# Side-chain swaps in a minibinder against a Paenibacillus immunity 70 family protein

## The starting design

The starting design was a 63-residue minibinder directed at an immunity 70 family protein from Paenibacillus. All structures and binding outcomes described here were computed rather than measured.

Target sequence: MAVAFKAEFLYYVVGSGSFLHSFFSTIAYRLESKEWGSVYPILMKQLYDSKVESESLPELRNEVVRVREELKLFPPTDIIWDFDDLSKQPPWGDNISPEITSLSNYFVSSEGKDLFNLILMAIDEATEAGITLEITEFP

Starting binder sequence: SLEAFLILLTRFGQKNRDPKKRKKFFYEQGEIFLKKGELTQEEFEKVKAFMEKRLKEGKLPFP

The predicted pose of the binder on its target:
């Protein structure tokens, strides 16, 4: 089952739910001292719980930009696949493109798009339209 | 349903970046969904207005 960022009528397809969970897991573990939502609460709680109101979108954007910058300091091997089970590994193991140089460019959507570019496009669309942003199933 | 219609448009867009093909597909599938009763005229007009606004702004009708 795939998931997507949704802004009204638009779907920005991400990939599997487990893949998206790995993005949030890595943030919580590496950037939030294993305390989920303690540093980036709009991203980690509001969006991850499936809804961000338009009033919070500017701060969500700031959180995403900061996460992207901070993850540049982490090698791809620092990926946390599942915060709830640290023994789990990415399905592809260490078989990643040599173009992936840090956790900042590690996350690529099922359509081959940089996940940070994808989420920023979704945020900007929702901000311009004055609407909510959410994560939803994409069957 | 409206959701099923939007998902169909999104899946087509994943394979076809041409704005003209996306617009043609939108109207063709919209007509089919309307005839089946799976989309109301009001719903179709809302999505149409949204997509046309995006086109005027130089964007793809859906990502």
């Amino acid at each position: 089952m795939a998931v997507a960022f949704k802004a009204e009528f638009l779907y920005y397809v991400v990939g599997s739910g487990s893949f998206l969970h790995s993005f949030f897991s890595t943030i919580a573990y590496r950037l939030e001292s294993k305390e989920w939502g303690s540093v980036y609460p709009i991203l980690m709680k509001q969006l991850y719980d499936s809804k961000v109101e338009s009033e919070s979108l500017p701060e969500l954007r700031n959180e995403v930009v900061r996460v992207r910058e901070e993850l540049k300091l982490f090698p791809p091997t620092d990926i946390i696949w599942d915060f709830d089970d640290l023994s789990k590994q990415p399905p592809w193991g260490d078989n990643i493109s040599p173009e992936i140089t840090s956790l900042s460019n590690y996350f690529v959507s099922s359509e081959g798009k940089d996940l940070f570019n994808l989420i920023l496009m979704a945020i900007d669309e929702a901000t311009e339209a004055g609407i909510t942003l959410e994560i939803t199933e994409f069957p | 349903s409206l959701e099923a219609f939007l998902i169909l448009l999104t899946r087509f867009g994943q394979k076809n970046r041409d704005p003209k093909k996306r617009k043609k597909f939108f109207y063709e599938q919209g007509e089919i969904f309307l005839k089946k009763g799976e989309l109301t005229q009001e719903e179709f007009e809302k999505v149409k207005a949204f997509m046309e606004k995006r086109l005027k702004e130089g964007k793809l009708p859906f990502p």

The binder's first and third helices lay against the target's Phe9, Leu10 and Tyr11, with the first also reaching Glu111, Phe138 and Pro139. Binder Arg54 and Lys59 faced the acidic Glu125 and Glu128 of a target helix. Each variant was made from the best design so far and compared with it.

## p.Leu6Ala

With p.Leu6Ala, predicted binding held steady. Alanine in the first helix still touched target Phe9 and Tyr11, suggesting that leucine's full bulk was unnecessary. Binder Lys53 gained a salt bridge to target Glu128, but the starting design was retained.

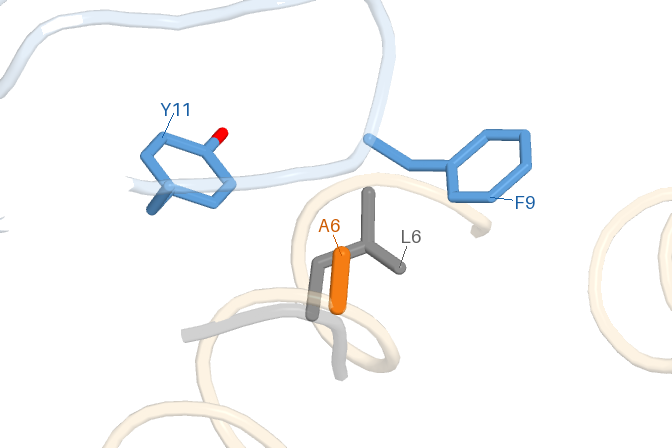
The p.Leu6Ala swap beside target Phe9 and Tyr11, with the old side chain gray, the new one orange and target residues blue. Throughout, dashed lines are the polar contacts of just the one model drawn; a bond that most other predictions lack is treated as absent in the text.

## p.Lys59Phe

As a result of p.Lys59Phe, predicted affinity was essentially unchanged. The loop lysine had formed salt bridges with target Glu125 and Glu128, whereas phenylalanine made no lasting contact. Those bridges apparently contributed little.

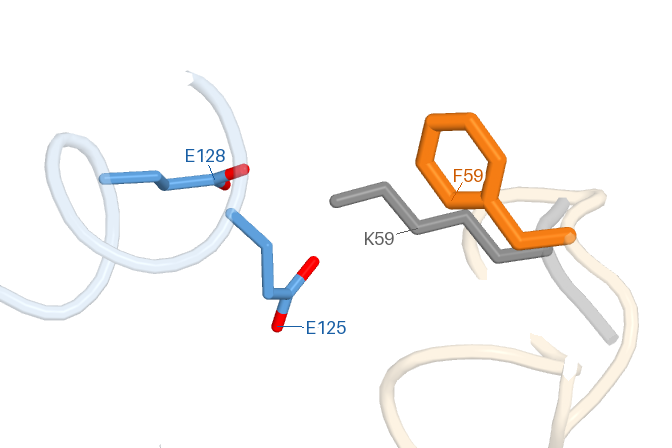
The p.Lys59Phe swap with target Glu125 and Glu128.

## p.Val47Tyr and p.Phe50Glu

Relative to the starting design, p.Val47Tyr with p.Phe50Glu greatly weakened the predicted association, and the binder could not be placed reliably. Both original third-helix residues had touched target Phe9, and Phe50 also met Leu10. Added bulk or a charge against this hydrophobic patch could have been responsible.

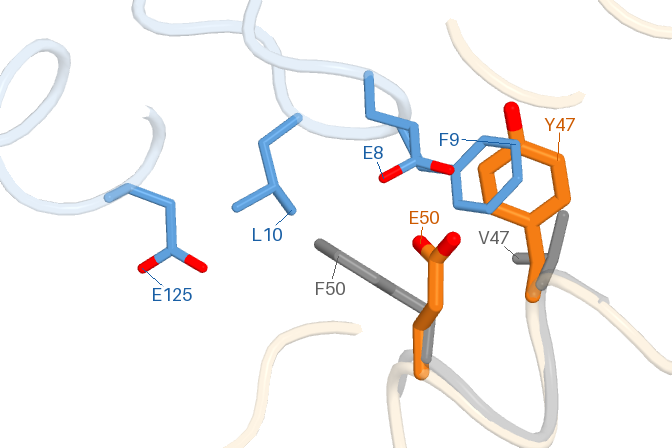
The p.Val47Tyr and p.Phe50Glu swaps, laid onto the earlier pose, with target Glu8, Phe9, Leu10 and Glu125.

## p.Val47Ala and p.Phe50Trp

Together, p.Val47Ala and p.Phe50Trp produced looser predicted binding. Both positions kept their contacts, and tryptophan also reached target Glu125, Ala129 and Ile131. Elsewhere, binder Leu2 met target Phe9 and binder Glu3 paired with target Lys6. Broader contact therefore did not ensure a better fit, though neither swap could be singled out.

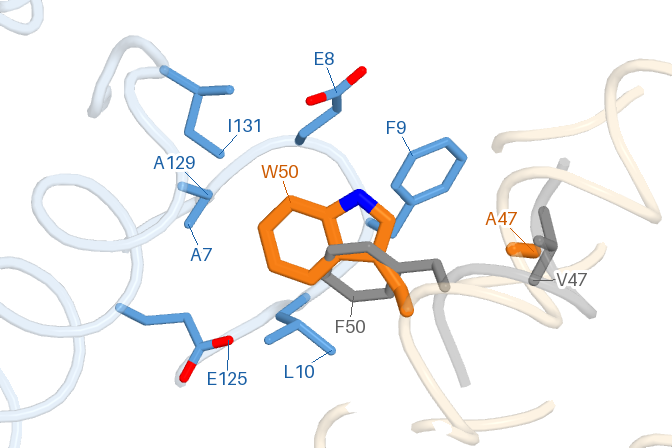
The p.Val47Ala and p.Phe50Trp swaps among target Phe9, Leu10, Glu125, Ala129 and Ile131.

## p.Glu3Ile

With p.Glu3Ile, modelled binding stayed about level. Both side chains only grazed target Tyr11, consistent with a peripheral position in the first helix. Binder Ile7 lost its contact with that tyrosine at no evident cost.

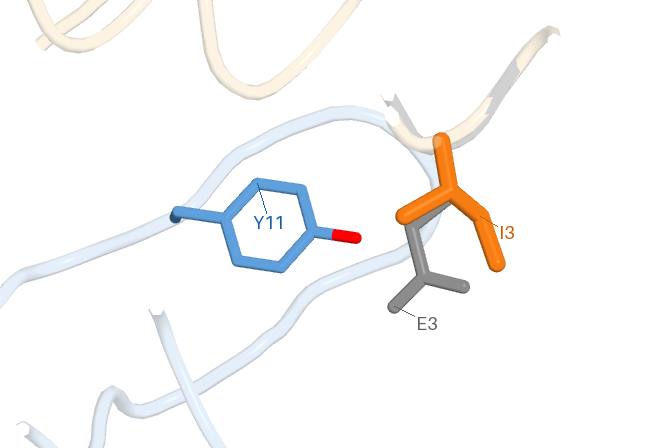
The p.Glu3Ile swap near target Tyr11.

## p.Leu6Ile

In the case of p.Leu6Ile, predicted binding suffered. Isoleucine still met target Phe9 and Tyr11. Binder Ile7 lost Tyr11, but that loss had been harmless in the preceding variant. Since alanine was tolerated, branching close to the backbone may have fitted poorly here.

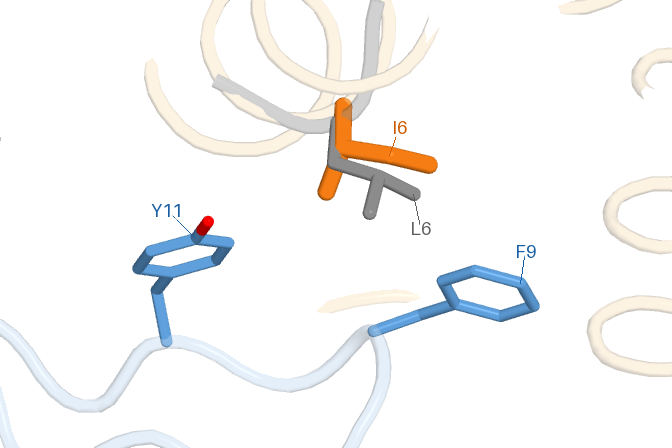
The p.Leu6Ile swap beside target Phe9 and Tyr11.

## p.Arg11Pro and p.Val47Thr

As a result of p.Arg11Pro and p.Val47Thr, predicted affinity fell sharply, leaving no dependable pose. Arg11 had rested on target Phe138 and hydrogen-bonded to the Pro139 backbone. Proline cannot donate that bond and tends to disrupt helices, while threonine added polarity where valine had touched target Phe9. Either could have contributed.

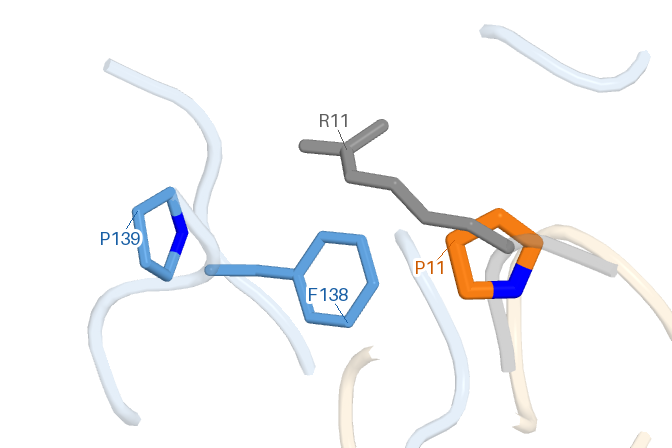
The p.Arg11Pro swap, laid onto the earlier pose, with target Phe138 and Pro139.

## p.Leu6Phe and p.Pro63Glu

Relative to the starting design, p.Leu6Phe with p.Pro63Glu weakened the predicted association. Phenylalanine kept target Phe9 but lost Tyr11, while binder Leu2 gained Phe9. The terminal glutamate still touched target Leu10 and Tyr12, placing a charge where proline had offered a nonpolar ring. The two effects were not separated.

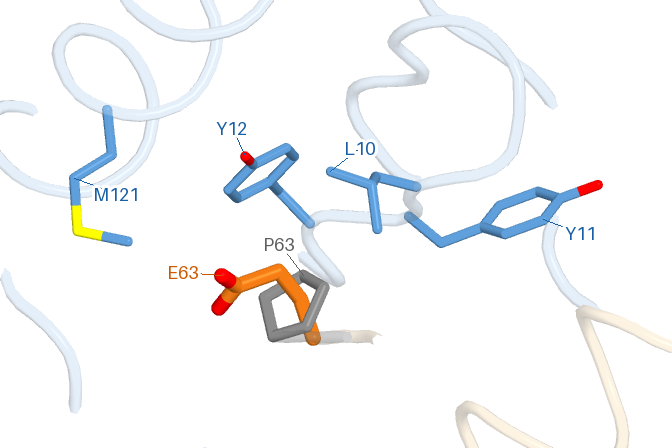
The p.Pro63Glu swap with target Leu10, Tyr11, Tyr12 and Met121.

## p.Gln14Lys and p.Val47Leu

Combining p.Gln14Lys and p.Val47Leu gave looser predicted binding. In the first helix, lysine replaced glutamine's hydrogen bond to target Glu111 with a salt bridge and also touched Val13. Leucine remained on target Phe9. Binder Glu3 paired with target Lys6, and binder Ile7 lost target Tyr11. These contacts did not clearly explain the decline.

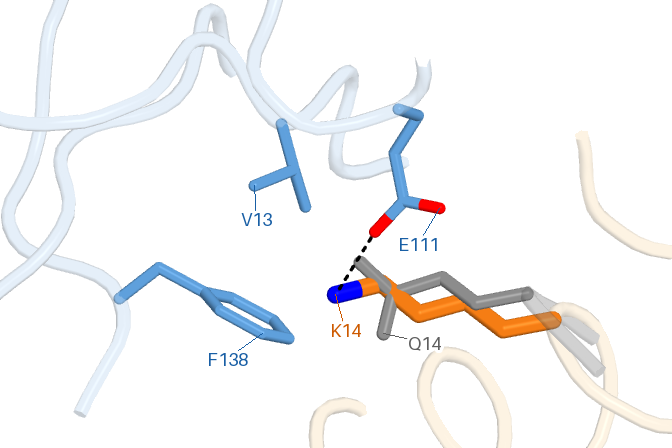
The p.Gln14Lys swap with target Val13, Glu111 and Phe138.

## p.Leu6Arg

With p.Leu6Arg, predicted binding weakened drastically, and no trustworthy pose emerged. A long, charged side chain was probably hard to accommodate where leucine had lain against the rings of target Phe9 and Tyr11.

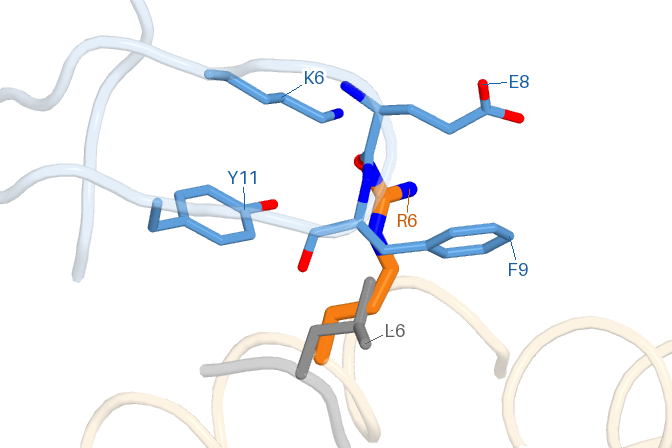
The p.Leu6Arg swap with target Lys6, Glu8, Phe9 and Tyr11.

## p.Arg11Ala

For p.Arg11Ala, predicted binding suffered. Alanine scarcely reached target Phe138 and lost the hydrogen bond to the Pro139 backbone. The position seemed to need both reach and a hydrogen-bond donor.

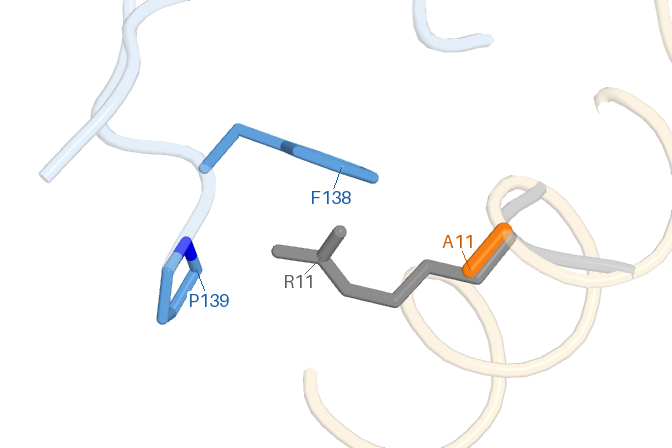
The p.Arg11Ala swap with target Phe138 and Pro139.

## p.Lys59His

Following p.Lys59His, computed affinity held. Histidine gave up the salt bridges to target Glu125 and Glu128 and only brushed the latter, again suggesting that this lysine was dispensable.

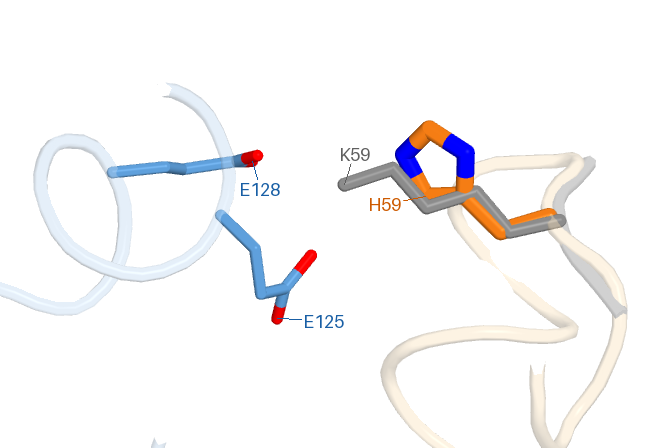
The p.Lys59His swap with target Glu125 and Glu128.

## p.Lys46Ala

Relative to the starting design, p.Lys46Ala did not appreciably alter the predicted association. Alanine in the third helix still touched target Phe9, so lysine's length and charge appeared unnecessary. None of the swaps tried up to this point was carried forward.

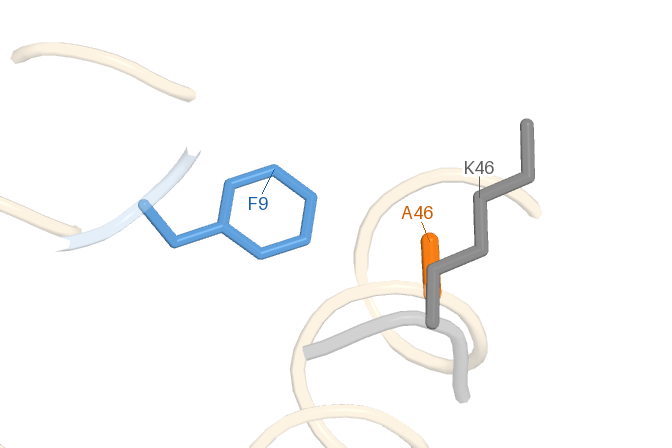
The p.Lys46Ala swap beside target Phe9.

## p.Phe50Val

The p.Phe50Val swap, compared with the starting design, produced much tighter predicted binding, and this variant became the best design so far. Valine kept the contacts with target Phe9 and Leu10, while binder Leu2 gained target Phe9 and binder Lys53 paired with target Glu128. Both additions had appeared earlier without benefit, so the likelier explanation was that a compact hydrophobic side chain let the helices seat better.

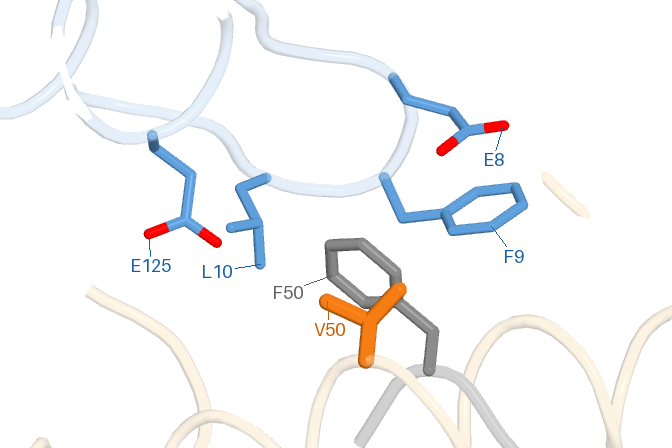
The p.Phe50Val swap with target Glu8, Phe9, Leu10 and Glu125.

## p.Arg54Ser

With p.Arg54Ser on the Val50 design, predicted binding weakened severely. The third-helix arginine had lain against target Leu10 and formed a salt bridge with Glu125, whereas serine held no stable contact. Binder Phe62 gained Leu10 but evidently could not replace arginine's combination of nonpolar stem and charged tip.

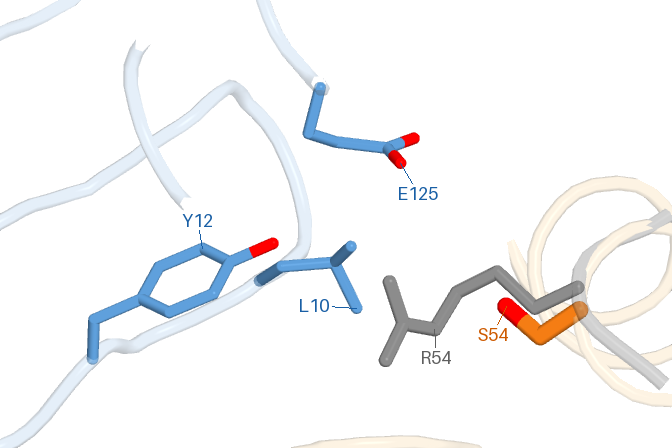
The p.Arg54Ser swap with target Leu10, Tyr12 and Glu125.

## p.Val50Ile and p.Glu57Arg

In the case of p.Val50Ile with p.Glu57Arg, predicted binding suffered. Isoleucine kept target Phe9 and Leu10. At the end of the third helix, arginine turned a like-charge encounter with target Glu128 into a salt bridge, but binder Lys53 lost its own bridge to that residue. Extra bulk at position 50 or competition for Glu128 may have been the cause.

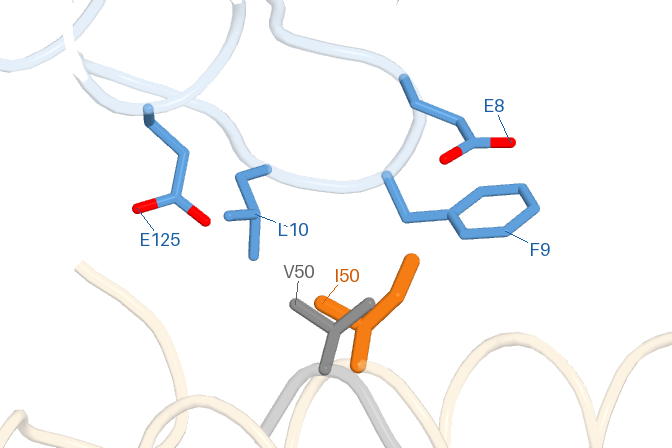
The p.Val50Ile swap with target Glu8, Phe9, Leu10 and Glu125.

## p.Glu57Asn and p.Pro63Val

As a result of p.Glu57Asn and p.Pro63Val, predicted affinity decreased. Asparagine hydrogen-bonded to target Glu128, which again lost its bridge to binder Lys53. Valine kept proline's contacts with target Leu10 and Tyr12, but lacked the ring that may have steadied the binder's terminus.

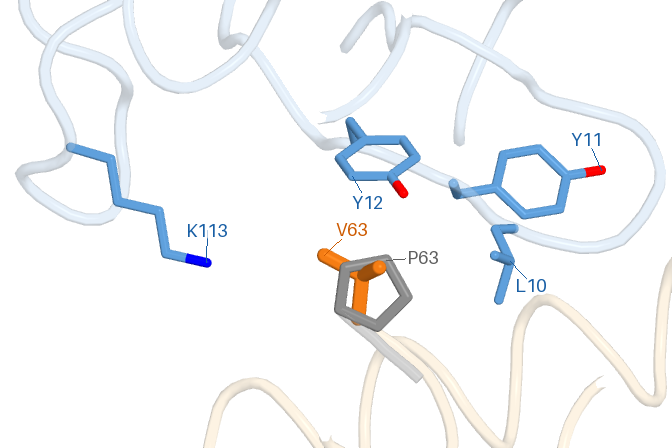
The p.Pro63Val swap with target Leu10, Tyr11, Tyr12 and Lys113.

## p.Glu57Asn

Relative to the Val50 design, p.Glu57Asn alone left the predicted association about the same and was not kept. Asparagine made no persistent contact, and removing the negative charge near target Glu128 brought no clear gain. This pointed to p.Pro63Val, alone or in combination, as the source of the preceding decline.

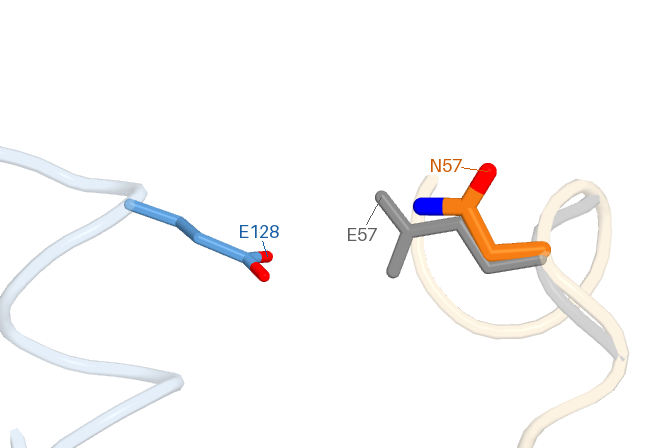
The p.Glu57Asn swap near target Glu128.

## p.Arg11Gln and p.Arg17Leu

Together, p.Arg11Gln and p.Arg17Leu produced tighter predicted binding than the Val50 design, and both were kept. Glutamine preserved the contact with target Phe138 and the hydrogen bond to the Pro139 backbone. Leucine in the loop made no lasting contact but removed a positive charge near target Lys113. Reduced repulsion was a plausible explanation, although neither swap was tested alone.

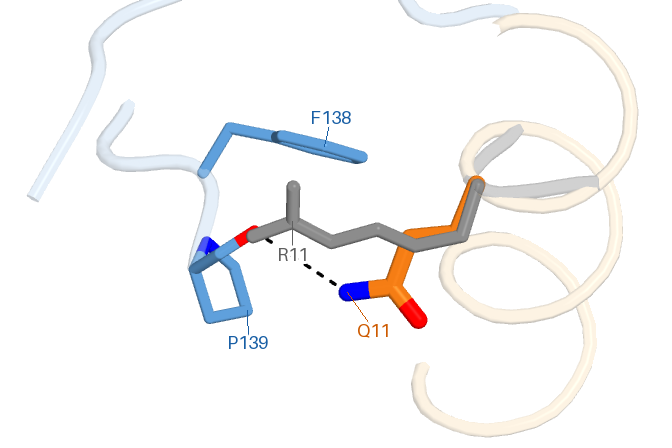
The p.Arg11Gln swap with target Phe138 and Pro139.

## The resulting design

The best design overall carried p.Arg11Gln, p.Arg17Leu and p.Phe50Val. It was predicted to bind far better than the start, with a confidently modelled interface.

Final binder sequence: SLEAFLILLTQFGQKNLDPKKRKKFFYEQGEIFLKKGELTQEEFEKVKAVMEKRLKEGKLPFP

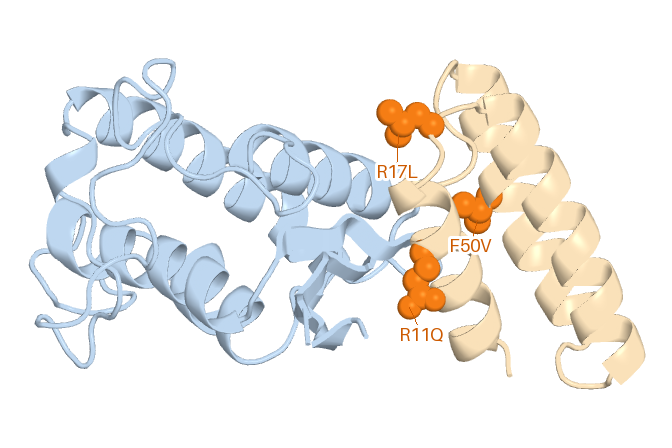
The final complex, with the target pale blue, the binder pale orange and side chains differing from the start as orange spheres.

## What the target asks of a binder

The predictions favored modest nonpolar side chains over target Phe9, Leu10 and Tyr11: valine at binder position 50, and leucine or alanine at position 6, where isoleucine and especially arginine fared worse. Every variant replacing binder Val47 or Pro63 also declined, though always with a second swap present.

Around this patch, the predictions favored arginine at binder position 54, which in the final model spanned target Leu10, Tyr12 and Glu125. Position 11 was best served by a side chain able to cover target Phe138 and donate a hydrogen bond to the Pro139 backbone, possibly helped by an uncharged position 17 near target Lys113. Binder positions 3, 46, 57 and 59 tolerated the single swaps tried. The models argued against bulk or charge on the hydrophobic patch, against shortening positions 11 and 54, and against assuming that another salt bridge would improve a design.